Designing a nanobody against an HTH LytTR-type domain

The target is an HTH LytTR-type domain-containing protein from Bacteroidota.

Target sequence: METIKYIDNCPQVHVGSRKYLAPDEILHLESDLNYTQILLSNGKKILSSTTLKIIENRLMPFKNFVRINRQSVVNLDLVEKIEDQTLFLPGERKIIFSRRREKAWRNR

Starting nanobody, numbered sequentially along the chain: QWQLVESGGGLVQAGGSLRLSCTASGFTVSTYTMGWYRQTAGNEREWVAFIARSGGTTYADSVKGRFTISRDNAKNTVYLQMNSLKPEDTAVYYCAAKRFGELEFSWGQGTPVTVSS

A model of the two together, with the target as the first chain:
């Protein structure tokens, strides 16, 4: 099974449940027990049976996804701004970057 | 060196339309996330729209349905089509480009838009 395939030169990432998504469609991924809630940039949500850690690893080559706390991976390219460890996302969403992970990311 | 040059701003009556342009040099616009921000005096820059590398678009709620971000890769240019303009849309509009995984943008000089009632 391909974890990444290309359609019209656009990468598509296998996010489980027989679904492929373009990385640019993904705004935020959130752990929900053994499932992952995937928030798309258009506001729709997808539930995947694949864990957050596995999807995170598949997204690593695109270099814009960062694990910001135990439950969340965010597409930093779609973050509006960061203030006091708060990431501001489209749709008036706010997510806290854990102190440990922010420090590690800034020192990378 | 990355450069972004905005144009197309001006004075327009409420209900009117303008198209802003942003021509990039030093990089290819389709390789990075591009965006538009706007700023009024004494305030922080406010996000307006993004166009992702794949061409997918995202808008602030205040402009959704009225503004369209697009790009022309042959001209290395990003556009903001602004329709149904309101006096509240009066601002300096900035083109923005973001390197992969960074939180900081490269900015243009801005193009002023005034919407009169």
């Amino acid at each position: 099974m391909e974890t990444i395939k290309y359609i019209d030169n656009c990468p598509q990432v296998h996010v489980g449940s027989r679904k492929y998504l373009a990385p640019d469609e993904i705004l935020h991924l959130e752990s929900d027990l053994n499932y992952t809630q995937i928030l798309l940039s258009n506001g729709k949500k997808i539930l995947s049976s694949t864990t957050l850690k596995i999807i995170e690893n598949r997204l690593m080559p695109f270099k814009n996804f960062v694990r910001i706390n135990r439950q969340s991976v965010v597409n930093l390219d779609l973050v509006e701004k960061i203030e006091d460890q708060t990431l501001f996302l489209p749709g008036e969403r706010k997510i806290i970057f854990s102190r440990r992970r922010e420090k590690a990311w800034r020192n990378r | 060196q990355w450069q972004l040059v905005e144009s197309g701003g001006g004075l327009v009556q409420a209900g009117g339309s303008l198209r802003l342009s942003c021509t990039a040099s030093g990089f290819t616009v389709s390789t990075y996330t591009m965006g538009w921000y706007r700023q009024t005096a004494g305030n922080e820059r406010e996000w307006v729209a993004f166009i992702a590398r794949s061409g997918g678009t995202t808008y602030a709620d205040s402009v959704k349905g009225r503004f369209t971000i697009s790009r022309d890769n042959a001209k290395n240019t990003v556009y903001l089509q602004m329709n149904s303009l309101k006096p509240e849309d009066t601002a300096v509009y900035y083109c923005a480009a973001k390197r992969f995984g960074e939180l900081e943008f490269s900015w243009g000089q801005g193009t002023p838009v005034t919407v009169s009632s």

Every structure and binding effect here is a computed prediction, presumably a sensible guess, but never measured.

1. Problem: The starting design is the first parent. Its L103, in CDR3, rests against target L76 and I82. What does L103→F do? Solution: The modelled interaction gets much weaker, and no reliable binding arrangement emerges. The larger, rigid ring probably fits this hydrophobic patch less well than leucine.

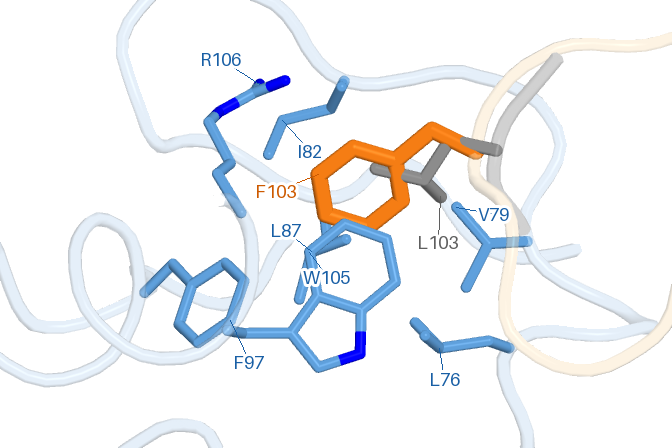
L103→F near target L76, I82 and W105, with the old side chain gray, the new one orange and target residues blue. Dashes in these pictures mark polar contacts in a single prediction; the text goes by what most predictions agree on, which may be fewer bonds.

2. Problem: Binder R53, in CDR2, forms a hydrogen bond to target N64 and a salt bridge with D77. What follows from R53→S? Solution: The result is a much weaker modelled interaction, with the binder's placement uncertain. Short, neutral serine cannot replace the salt bridge, which is the likely cost.

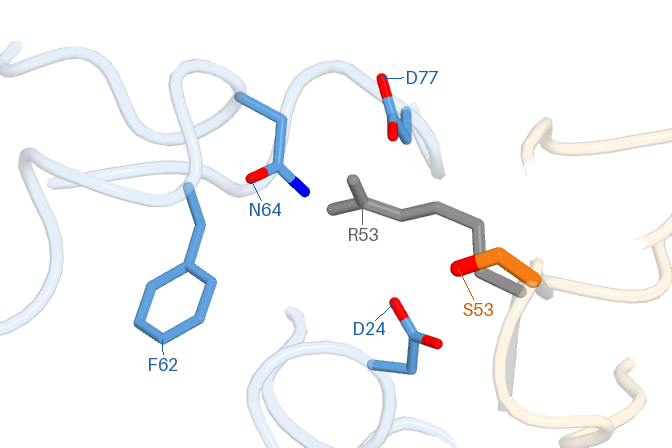
R53→S, overlaid on the parent's pose, with target N64 and D77.

3. Problem: In CDR3, K98 hydrogen-bonds to the target backbone at L76 and V79 and contacts D77, while binder E102 forms a salt bridge with target R108. How do K98→H and E102→D fare together? Solution: They greatly weaken the modelled interaction, leaving no dependable pose. Both shorter side chains may fail to reach their partners, but their effects cannot be separated.

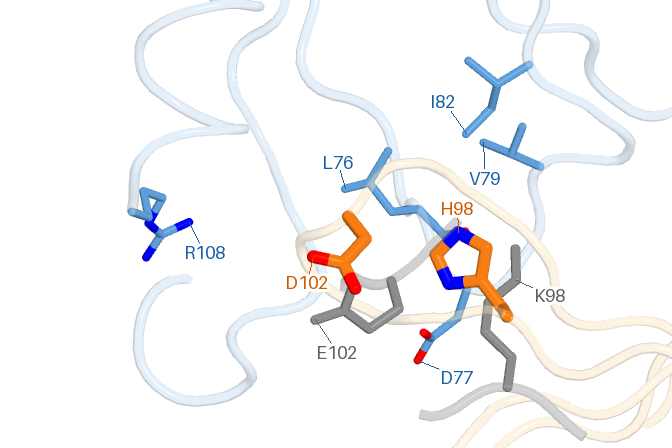
K98→H and E102→D with target L76, D77, V79 and R108.

4. Problem: The backbone of binder G101 hydrogen-bonds to target D77, and its neighbour E102 pairs with target R108. What happens with G101→N and E102→D? Solution: The modelled interaction becomes far weaker, and the docking is uncertain. The loop may need glycine's flexibility, glutamate's reach, or both.

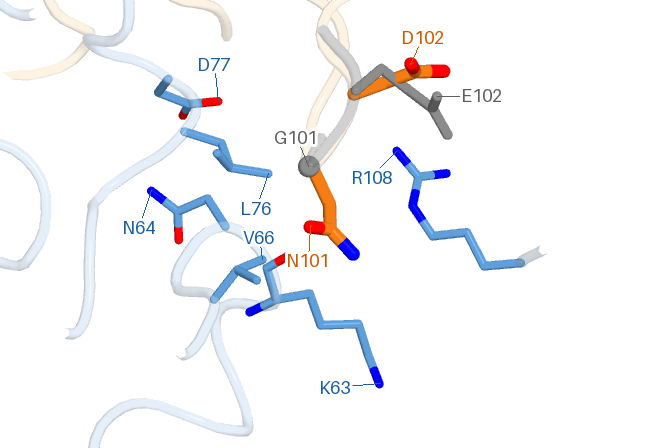
G101→N and E102→D with target N64, D77 and R108.

5. Problem: In CDR2, F50 lies against target L78 and V79, and T58 against target P90. What do F50→G and T58→H do? Solution: The modelled interaction weakens sharply, with no trustworthy arrangement to inspect. Removing the ring plausibly leaves a hydrophobic gap, though histidine could also crowd its surroundings.

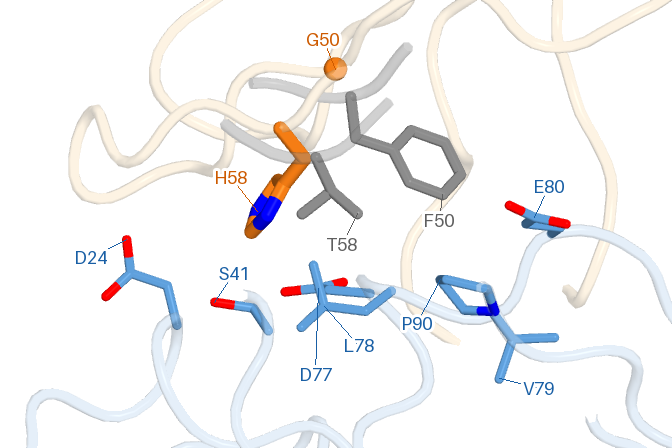
F50→G and T58→H with target L78, V79 and P90.

6. Problem: F105, in CDR3, only grazes target E80. What is the effect of F105→L? Solution: The modelled interaction gets weaker. Leucine makes no consistent target contact, and binder E102 loses its salt bridge with target R108. A ring here may help shape the loop, but the contacts do not settle the cause.

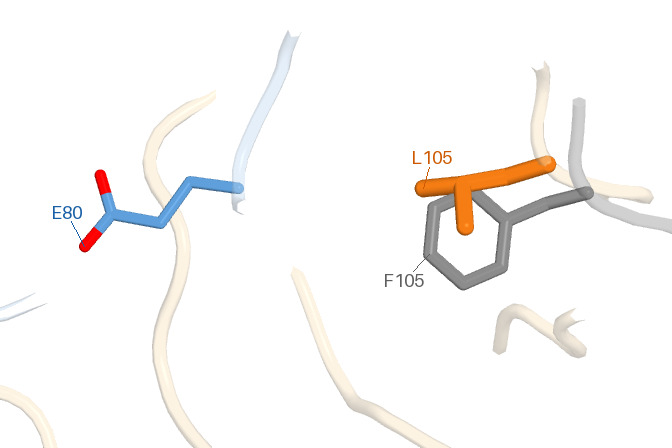
F105→L with target E80.

7. Problem: S54, in CDR2, sits against target D24 and hydrogen-bonds to it through both backbone and side chain. How does S54→K fare? Solution: Despite the complementary charge, the modelled interaction is much weaker and the pose unresolved. Close hydrogen bonding to the aspartate probably suits a small hydroxyl side chain better than a long amine.

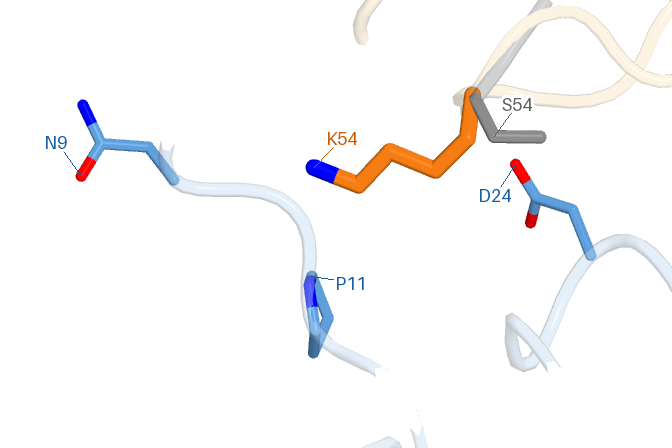
S54→K with target N9, P11 and D24.

8. Problem: Binder F50 contacts target L78 and V79, while binder F105 brushes target E80. What follows from F50→Y and F105→P? Solution: A far weaker modelled interaction results, without a reliable placement. The added hydroxyl may be hard to bury, or proline may distort the CDR3 backbone.

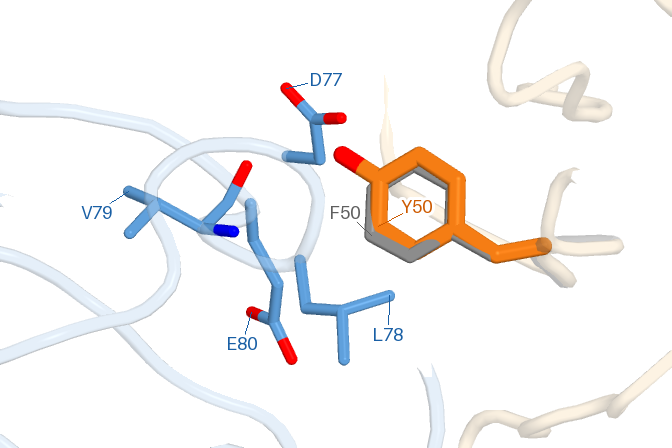
F50→Y, overlaid on the parent's pose, with target L78, V79 and E80.

9. Problem: Binder S54 hydrogen-bonds to target D24, and binder F105 lightly meets target E80. What about S54→H with F105→R? Solution: The pair makes the modelled interaction much weaker and the binding geometry uncertain. Bulk at position 54 may again disrupt the hydrogen bonds, although arginine could contribute.

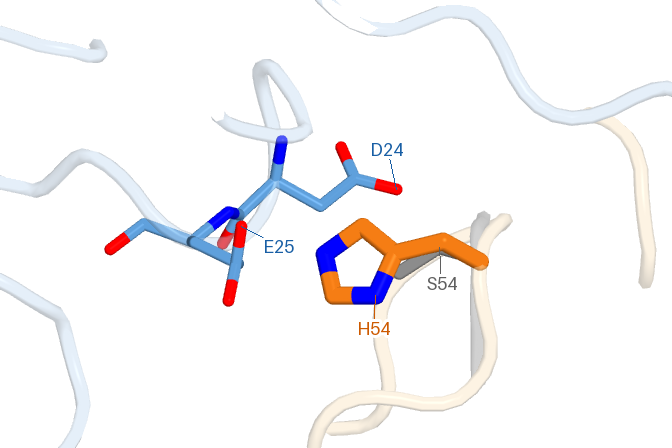
S54→H, overlaid on the parent's pose, with target D24 and E25.

10. Problem: A52, in CDR2, touches target D24, while F100, in CDR3, skims target K63 and D77. What do A52→L and F100→T do? Solution: The modelled interaction gets much stronger, and this variant becomes the parent. L52 contacts target D24 and L78, and T100 settles against target K63 and N64. Binder L103 gains contact with target L87, while binder R53 loses its hydrogen bond to target N64. Leucine may fill spare room and threonine may suit its polar neighbours, but neither substitution can be credited alone.

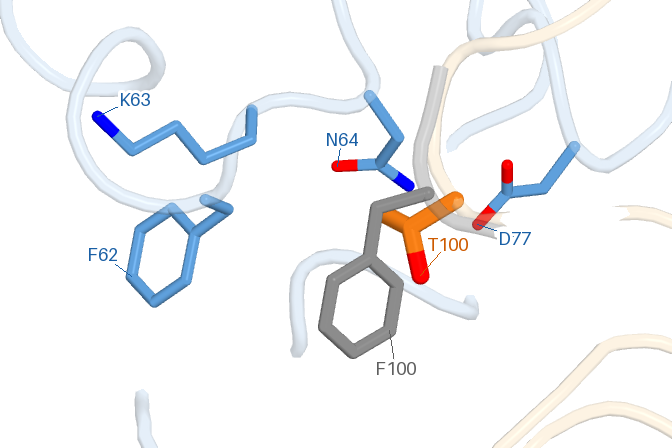
F100→T with target K63, N64 and D77.

11. Problem: In this parent, T58 has marginal contact with target S41, L78 and P90, and L103 nestles among target V79, I82, L87 and W105. How do T58→L and L103→Y fare? Solution: The modelled interaction weakens greatly. L58 rests on target S41 and P90. Y103 keeps target I82 and W105 and hydrogen-bonds to R106, but loses V79 and L87, and binder E102 loses its salt bridge. An aromatic ring may again fit poorly at 103, though position 58 could share the blame.

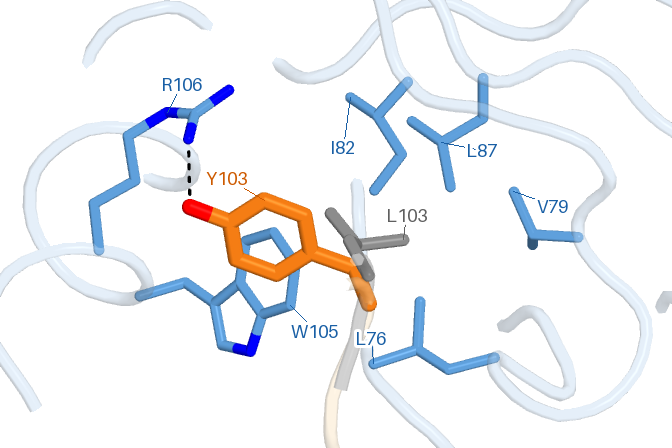
L103→Y with target I82, L87, W105 and R106.

12. Problem: Binder G101 bonds through its backbone to target D77, and binder F105 grazes target V79 and E80. What happens with G101→H and F105→R? Solution: The modelled interaction is far weaker, with no convincing pose. A side chain at 101 may disturb the turn, but neither substitution is tested alone.

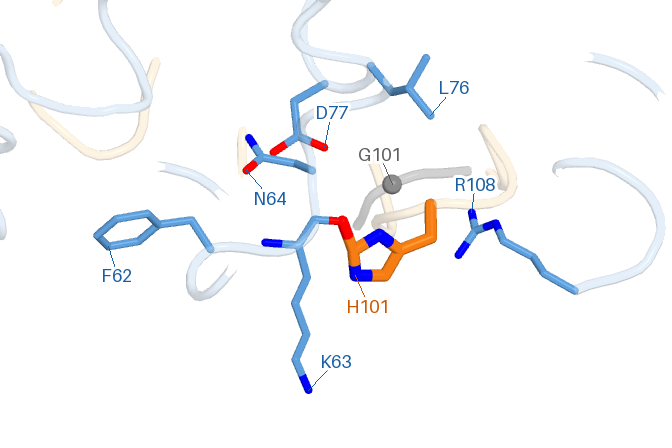
G101→H with target N64, L76 and D77.

13. Problem: Binder T58 brushes target S41, L78 and P90, and binder E102 pairs with target R108. What follows from T58→D and E102→I? Solution: Together they leave the modelled interaction much weaker and the docking unclear. Isoleucine cannot form a salt bridge, and aspartate brings charge near nonpolar residues, so either could be responsible.

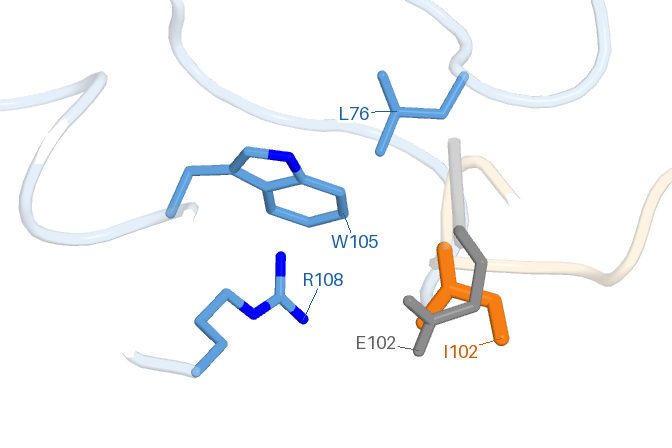
E102→I with target L76, W105 and R108.

14. Problem: Binder F105 lies just within reach of target V79 and E80. What does F105→H do? Solution: The modelled interaction is essentially unchanged, and the parent stays. Histidine keeps the same light contacts. Binder Y37 gains packing against target E80, binder G101 a backbone hydrogen bond to target W105, and binder L103 trades target V79 and L87 for F97. The salt bridge from binder E102 to target R108 disappears, so gains and losses may balance.

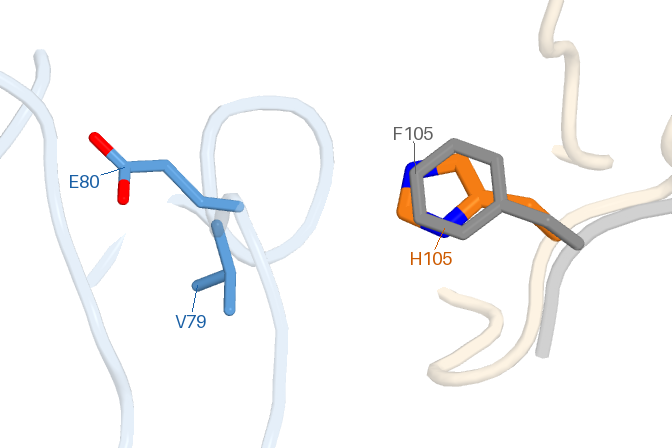
F105→H with target V79 and E80.

15. Problem: Binder L52 leans on target D24 and L78. What is the effect of L52→H? Solution: The modelled interaction becomes much weaker. Histidine touches the same residues, so the contacts do not explain this. A flat, polar ring may complement target L78 less well than leucine does.

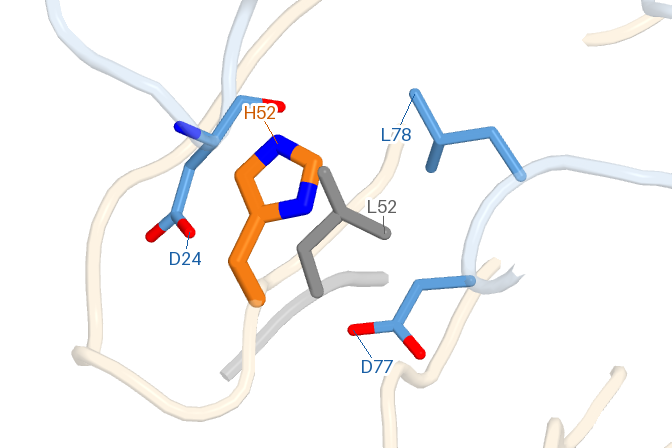
L52→H with target D24, D77 and L78.

16. Problem: Binder F50 spans target L78, V79 and E80. How does F50→M fare? Solution: This substitution weakens the modelled interaction greatly. Methionine retains only target L78, suggesting that the ring's broad face matters as well as its hydrophobicity.

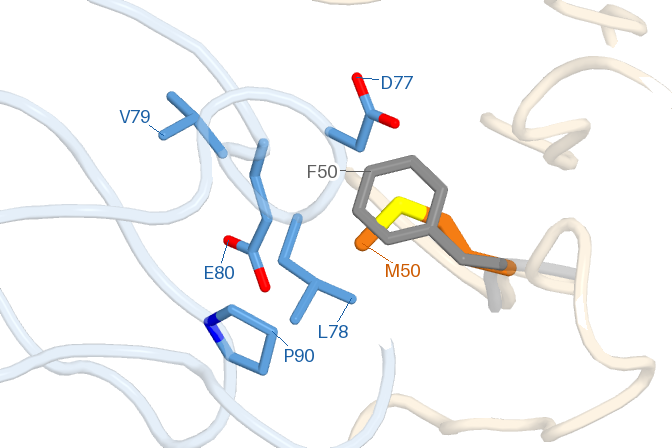
F50→M with target L78, V79 and E80.

17. Problem: R99, in CDR3, makes only glancing contact with target D77. What does R99→E do? Solution: The modelled interaction gets stronger, and the variant becomes the parent. E99 still hardly meets the target, but binder T100 gains a hydrogen bond to target D77. The charge reversal may act indirectly, by adjusting the loop.

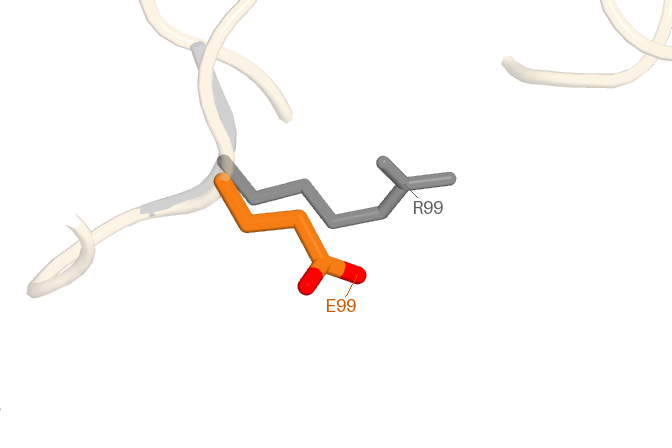
R99→E, with no target residue close enough to be drawn.

The best design carries A52→L, R99→E and F100→T, and its modelled interaction is much stronger than that of the starting nanobody.

Final sequence: QWQLVESGGGLVQAGGSLRLSCTASGFTVSTYTMGWYRQTAGNEREWVAFILRSGGTTYADSVKGRFTISRDNAKNTVYLQMNSLKPEDTAVYYCAAKETGELEFSWGQGTPVTVSS

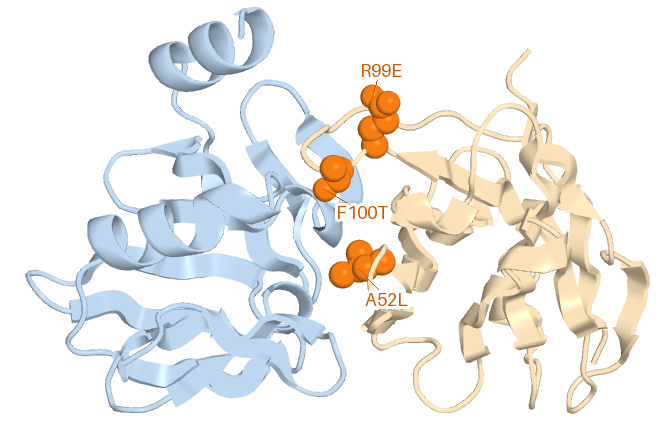
The final complex, with the target pale blue, the binder pale orange and side chains that differ from the start as orange spheres.

The predictions favor a binder that surrounds target D77 with polar partners: a salt bridge from R53, a hydrogen bond from T100 and another from the backbone of G101. Nearby, the long binder K98 reaches the target backbone at L76 and V79, while a small hydroxyl side chain at binder position 54 suits target D24. Binder E102 pairs with target R108, although one variant loses that bridge at no net cost. Glutamate is preferred to arginine at binder position 99.

For packing, the predictions favor binder F50 across target L78 to E80, leucine at 52 against target L78, and leucine at 103 among target L76, V79, I82, L87 and W105. Framework residues Y37, E44 and W47 engage target E80, K81 and P90 respectively, but no trial varies them.

Single substitutions argue against phenylalanine at binder position 103, methionine at 50, histidine at 52, serine at 53, lysine at 54 and leucine at 105, where histidine is tolerated. Replacing binder T58, K98, G101 or E102 also looks unfavorable, though that evidence comes only from paired substitutions.